Editing a helical minibinder against a pentatricopeptide repeat protein

Our starting design is a 73-residue minibinder whose three helices sit against a largely helical face of the target, a pentatricopeptide repeat-containing protein from Fagales, possibly just one domain of it.

Here is the target: MEDKRLYCNIVIYSILIDGFCNVGELTIAREIFSGLPAKGLKPNVWTYIIMIKGFCNNGLVDEASELLEKMDVNGCSPNEHTYNTIIHGFLQHRETLKAMKYLKMMVDKGFSANATTAALFIDLLSSNQVDENIQKLLPKFG

And here is the starting design: SLVEALSEIFERVLRKIPDGREIYRRVFAYSFPKLYETLRDELSDEEAIEQFRDLARIFLEIVRKVERRRRRQ

Structure prediction before any mutation:
């Protein structure tokens, strides 16, 4: 009972954070996220991904990378989806150097770029905007 | 409590943000279907329906509080 209630509370707050990010109220979303520990709630990986995506969509790519870097310290390891989310955000905001750095980090951890991320890098390779060596870090689809 | 915490958040949106009623409506429209589907995945149907009803009641009560305050102006 208590564990289900705590899980439901984090789900509710996570979905509300997503809602406020979606409507462009990032300040409120950040306040809700930052206040979770004081409410006795621990953000899970999904909660972090929502907030990282919110930062990226609002052009706050440095804050997104800082949040990802803090996940391990907070006992919540980034997963494959976490890396694909932030890399997608970097590429959408033309942060190609950061995107390549995080792609290498992702591959070093045994994760893979998804189809969307790989397609974005392939487009950049075709337009000579990234180092050709990045292609060997991309998975083969097919 | 969850009710009190949610009330504080949404009362702030409705009171202090320009177009707060529209922002609240947009957040509700975006978040409630996702909440219902997520709760159905994690809870029994009865538990999910109860949680969804409780949240809908909270959202409605907050709207009513703000509408009463605006009419006093």
């Amino acid at each position: 009972m208590e564990d289900k209630r705590l899980y439901c509370n984090i789900v509710i707050y996570s979905i509300l954070i997503d809602g406020f990010c979606n409507v462009g109220e990032l300040t409120i979303a950040r306040e809700i996220f930052s206040g979770l520990p004081a409410k006795g709630l621990k953000p899970n990986v999904w909660t972090y991904i929502i907030m990282i995506k919110g930062f990226c969509n609002n052009g706050l790519v440095d804050e997104a990378s800082e949040l990802l870097e803090k996940m391990d310290v907070n006992g919540c390891s980034p997963n494959e989806h976490t890396y694909n989310t932030i890399i997608h955000g970097f590429l959408q905001h033309r942060e190609t150097l950061k995107a390549m750095k995080y792609l290498k980090m992702m591959v070093d951890k045994g994760f893979s770029a998804n189809a969307t991320t790989a397609a974005l890098f392939i487009d950049l390779l075709s337009s000579n905007q990234v180092d050709e060596n990045i292609q060997k870090l991309l998975p083969k689809f097919g | 409590s969850l009710v009190e915490a949610l009330s504080e958040i949404f009362e702030r949106v409705l009171r202090k943000i320009p177009d707060g009623r529209e922002i609240y409506r947009r957040v509700f429209a975006y978040s409630f279907p996702k909440l219902y589907e997520t709760l159905r995945d994690e809870l029994s149907d009865e538990e999910a329906i109860e949680q969804f009803r409780d949240l809908a009641r909270i959202f409605l009560e907050i709207v009513r509080k703000v509408e009463r305050r605006r009419r006093r102006q």

Binder helix 2 runs along target V11, I12, I15, G19, F20 and V23. Helix 1 leans on target Y13, F20 and I32, while helix 3 reaches target K4 and I12. Every structure here is predicted, and every verdict on binding is computed from those structures, not measured.

We compare each mutant with the baseline, the best design so far. Residues belong to the binder unless I assign them to the target.

1. We begin with E42→Q and F59→M. Loop residue E42 hydrogen-bonds to target Y7, and F59 grazes target L16. Against the baseline, this mutant wins on predicted affinity, so both edits carry forward. Q42 keeps the hydrogen bond, M59 has no lasting contact, and I23 now meets target E25. These contacts don't clearly explain the gain.

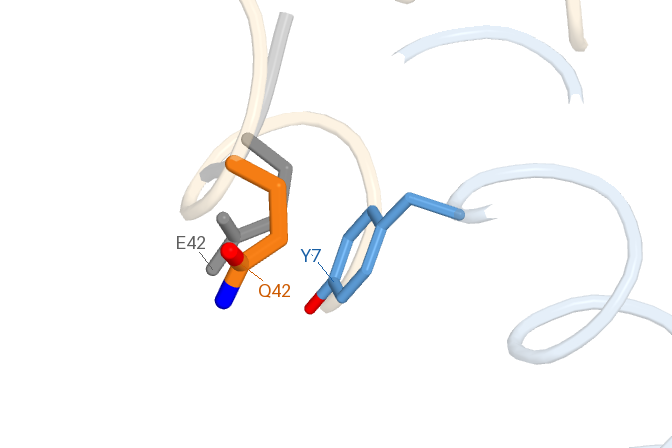
E42→Q beside target Y7, with the old side chain gray, the new one orange and target residues blue. Here and below, any dashes link polar atoms that lie close in one sampled model; the text follows the consensus of the predictions, so the two can differ.

2. Next come I23→K and K34→R, in helix 2. I23 rests on target V23 and E25, and K34 pairs with target D18. The computed call is strongly favorable, and both edits enter the baseline. K23 adds a salt bridge to target E25, while R34 trades its bridge for packing on target I15. The binder shifts, shedding helix 1 contacts and bringing Y24 onto target F20 and I58 onto target Y13. Charge pairing and the new seating may both contribute.

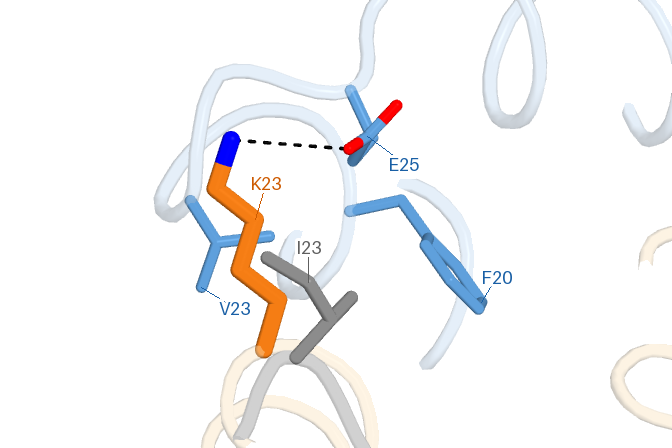
I23→K with target F20, V23 and E25.

3. Now take T38→F and L43→Y, where the old residues touch target V11 and K4, respectively. Were the binder to adopt them, we would expect little change in binding, so the baseline stays. F38 spreads across target Y7, C8, V11 and I12, and Y43 meets target C8. Losing the E47 bridge to target K4 may offset that extra packing.

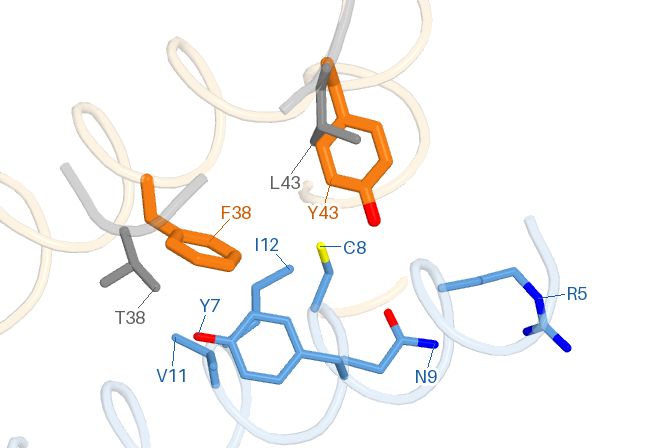
T38→F and L43→Y near target Y7, C8, V11 and I12, with the old binder laid onto the new pose.

4. Y24→R and R69→Y replace a ring lying on target F20 and a salt bridge to target E31. Incorporating them is predicted to reduce affinity sharply, and neither is kept. No reliable placement emerges. A charge beside the nonpolar target F20 may be costly, though the edits aren't separated.

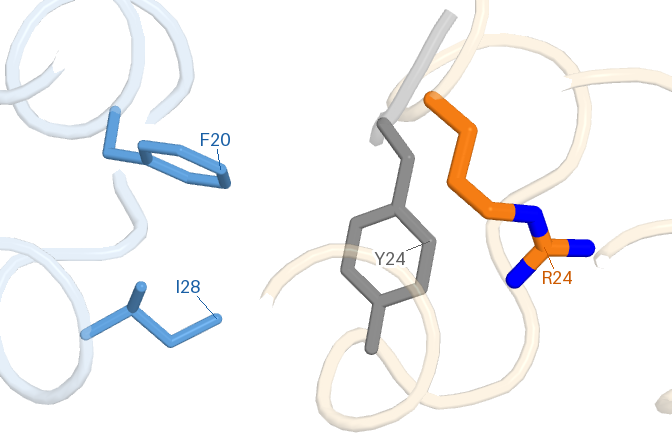
Y24→R with target F20 and I28.

5. In helix 3 we have I58→L and I62→P. I58 covers target I12, Y13 and L16, and I62 covers target F20 and I32. Predicted affinity points steeply down, so we drop both. The binder shifts, and neither new residue holds a contact. Proline probably distorts the helix that presents them.

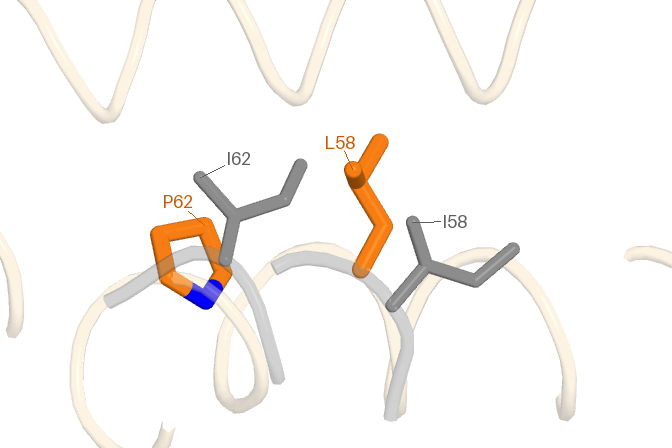
I62→P and I58→L, with the old binder laid onto the new pose.

6. Consider L35→N and E50→D. L35 sits on target I12 and I15, while E50 has no consistent partner. This mutant ties with the baseline on predicted affinity and is set aside. N35 still reaches target I12, and a new hydrogen bond from Q51 to the backbone of target C8 may compensate for lost packing.

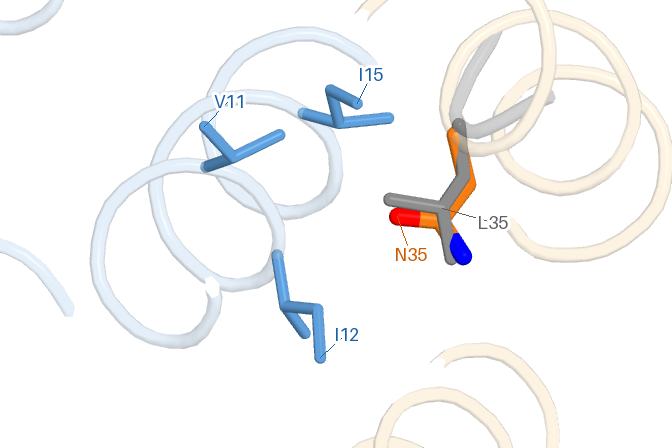
L35→N with target V11, I12 and I15.

7. With L39→W and I62→L, we alter a light touch on target C8 and the packing on target F20 and I32. The computed verdict is strongly unfavorable, and the baseline stands. The mutant cannot be placed with confidence. Tryptophan may crowd the interface, or leucine's different branching may fit poorly.

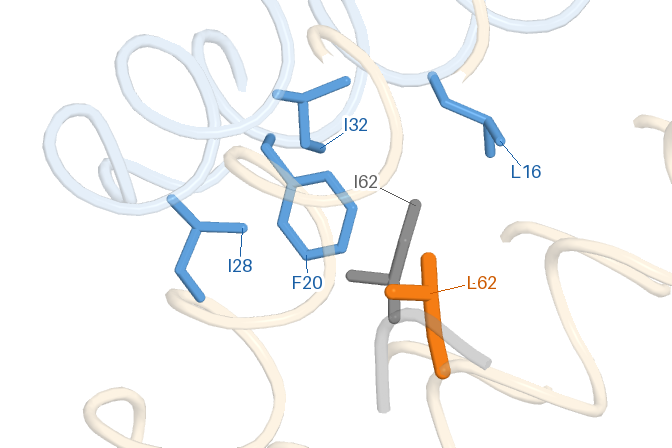
I62→L, laid onto the earlier pose, with target L16, F20, I28 and I32.

8. The next pair is K23→H and V66→D. K23 bridges to target E25, and V66 lies against target I28. Were we to keep these, predicted binding would suffer a large loss, so we don't. H23 offers a hydrogen bond in place of the bridge, D66 loses its contact, and R69 parts from target E31. Weaker charge pairing and a carboxylate facing a nonpolar residue are both plausible causes.

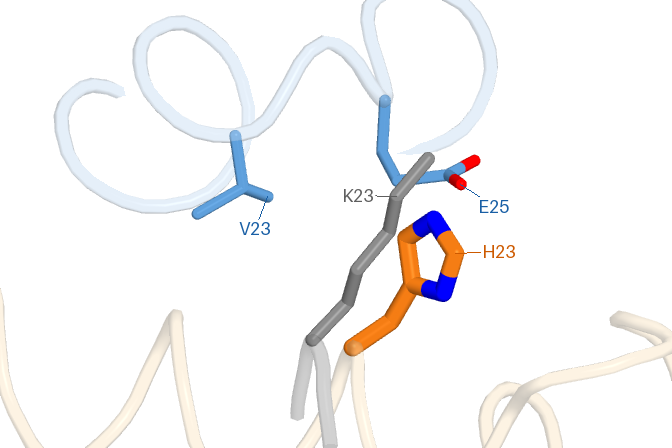
K23→H with target V23 and E25.

9. Now for S31→Y and Q51→W. S31 skims target I15 and L16, and Q51 touches target C8. Adding these rings is expected to cut affinity severely, and both are discarded. There is no dependable bound arrangement, perhaps because one or both positions lack the room.

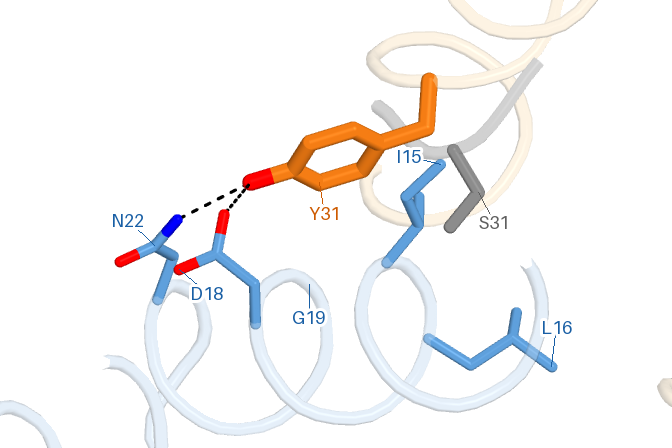
S31→Y with target I15, L16, D18, G19 and N22.

10. This mutant combines Y24→Q, I58→V and K65→Y. Y24 contacts target F20, I58 spans target I12, Y13 and L16, and K65 has no regular partner. Predicted affinity reads flat, leaving the baseline in place. V58 keeps the same partners and Q24 only brushes target F20. A hydrogen bond from Y65 to target E31 may balance the one Y30 loses to target D18.

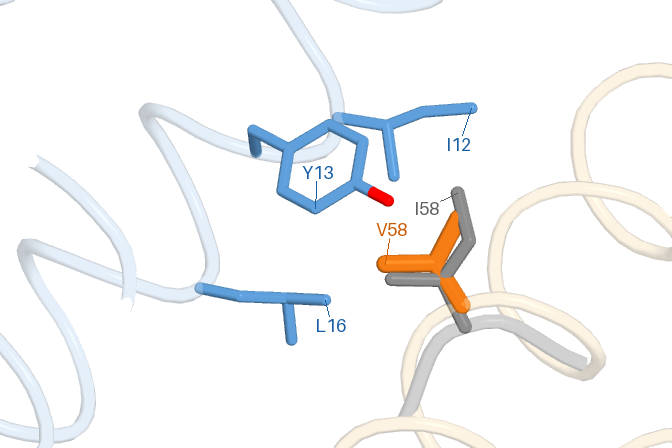
I58→V with target I12, Y13 and L16.

11. Here are V27→I, I62→F and R69→Y. V27 nestles against target G19, F20 and V23, I62 against target F20 and I32, and R69 pairs with target E31. Against the baseline, the mutant loses heavily on predicted affinity and is dropped. Its placement is uncertain. Enlarging side chains around target F20 may overfill that space.

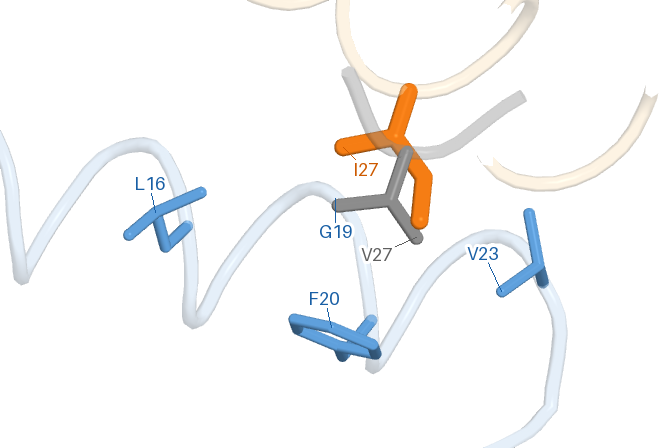
V27→I with target L16, G19, F20 and V23.

12. We turn to A29→D and V66→A. A29 makes no sustained contact, and V66 touches target I28. The computed call is unfavorable, so neither carries forward. A66 still reaches target I28 and D29 remains unpartnered, while I58 slips off target L16 and I62 off target F20. Looser helix 3 packing may matter, but the contacts don't tell us which edit is responsible.

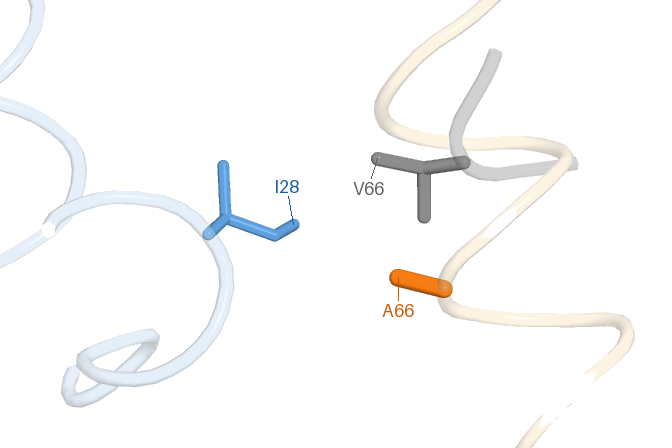
V66→A with target I28.

13. Next are Y30→Q, R34→Y and M59→L. Y30 hydrogen-bonds to target D18 and N22, R34 rests on target I15, and M59 now lies on target L16 and F20. Adopting them would leave predicted binding about the same, so the baseline holds. Q30 retains only the bond to target N22, Y34 adds target W46, and L59 keeps methionine's partners. Gains and losses may cancel.

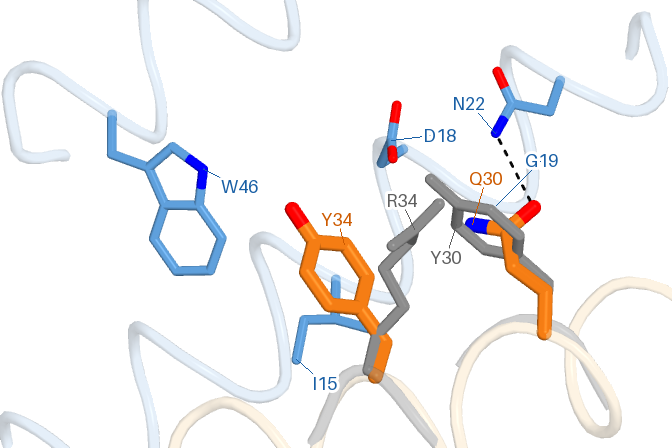
Y30→Q and R34→Y with target I15, D18, G19, N22 and W46.

14. D54→A and R69→Y change a residue grazing target N9 and I12 and the bridge to target E31. Incorporating them is not expected to alter affinity much, and we keep the baseline. A54 skims target I12 and Y69 finds no stable partner. The bridge therefore seems dispensable, which casts suspicion on the other edits in mutants 4 and 11.

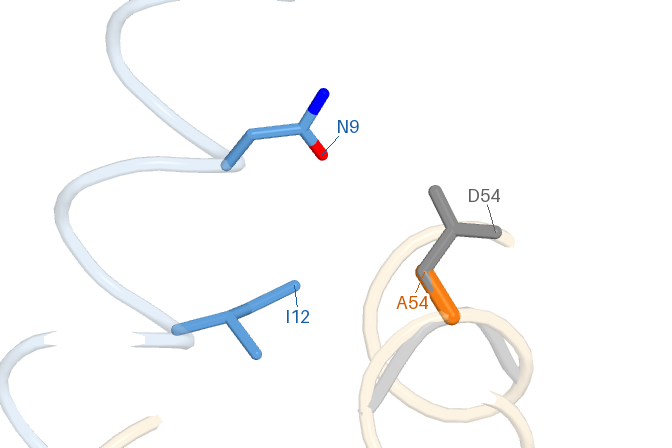
D54→A with target N9 and I12.

15. Back in helix 2, take V27→I and L35→A. V27 meets target G19, F20 and V23, and L35 meets target I12 and I15. Predicted affinity goes down, and we pass on both. I27 keeps its partners, but A35 leaves target I12 and scarcely reaches target I15. Alanine may be too short here.

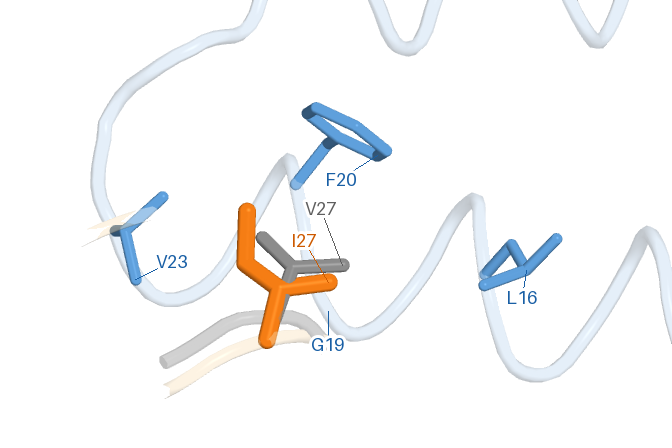
V27→I beside target L16, G19, F20 and V23.

16. Now we combine L14→M, S31→A and Q51→T. L14 has no persistent contact, S31 brushes target I15 and L16, and Q51 touches target C8. This mutant beats the baseline on predicted affinity and replaces it. M14 and A31 behave much like their predecessors, while T51 adds target I12. Threonine's methyl group and the less polar alanine may suit this hydrophobic surface, though no edit is isolated.

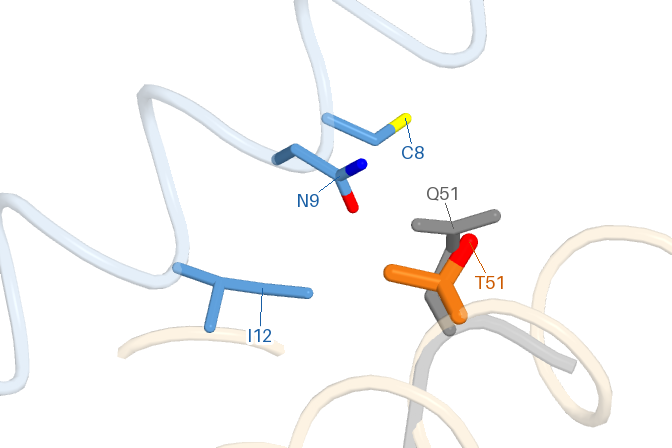
Q51→T with target C8, N9 and I12.

17. Consider Y30→W and V66→A. Y30 lies over target D18 and G19, hydrogen-bonding to the aspartate, and V66 touches target I28. The computed call is neutral, and the baseline stays. W30 loses the hydrogen bond but adds target I15, while A66 only grazes target I28. The broader ring may make up the difference.

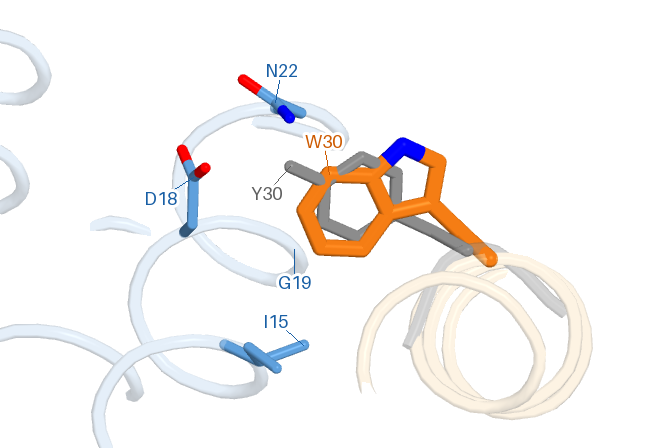
Y30→W with target I15, D18, G19 and N22.

18. K23→R and E50→D change residues that, in this baseline, bridge to target E25 and R5, respectively. Were the binder to take them on, modelled binding would hardly move, so they are left out. R23 preserves its bridge, suggesting that either positive side chain serves. D50 loses its bridge, apparently at little cost.

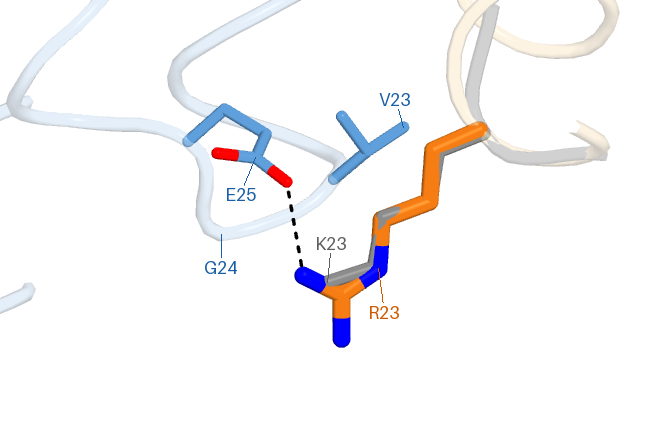
K23→R with target V23, G24 and E25.

19. Take V27→I, L39→A and E50→D. V27 contacts target G19, F20 and V23, L39 now covers target Y7, C8 and V11, and E50 pairs with target R5. Together the edits are predicted to leave affinity about level, and the baseline remains. I27 holds its contacts while A39 and D50 lose theirs, so those two positions probably contribute little.

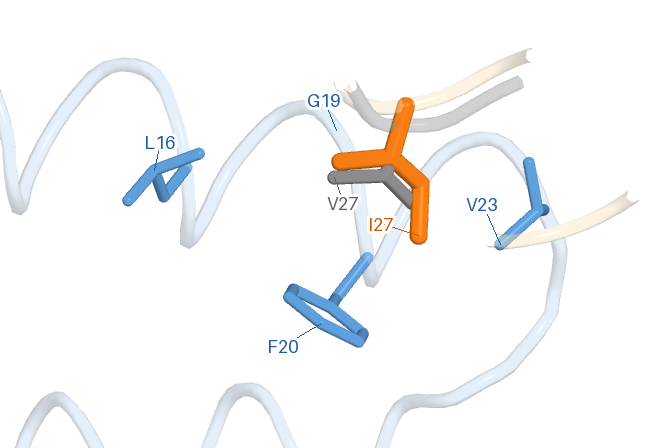
V27→I near target L16, G19, F20 and V23.

The best design overall is mutant 16, carrying L14→M, I23→K, S31→A, K34→R, E42→Q, Q51→T and F59→M. It has a confidently modelled interface and is predicted to bind far better than the start.

Here is its sequence: SLVEALSEIFERVMRKIPDGREKYRRVFAYAFPRLYETLRDQLSDEEAIETFRDLARIMLEIVRKVERRRRRQ

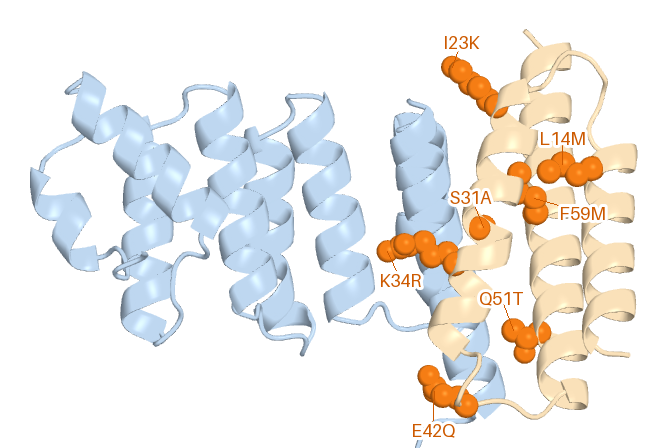
The whole final complex, with the target pale blue, the binder pale orange and side chains that differ from the start as orange spheres.

So what does this target want? The predictions favor helices 2 and 3 laid over a hydrophobic strip of target I12, I15, L16, F20, I28 and I32. That means moderate nonpolar side chains at binder positions 27, 55, 58 and 59, isoleucine at 62, and enough length at 35 to reach target I12. They favor compact residues at 31 and 51, and a positive charge at 23 facing target E25. Rings at 24 and 30 add packing but appear replaceable, as do the salt bridges from 50 and 69.

Because the edits come in groups, the warnings are inferences. The predictions argue against replacing I62, especially with proline, against large rings at 31, 39 or 51, and against charges at 24 or 66, where the binder faces nonpolar target side chains.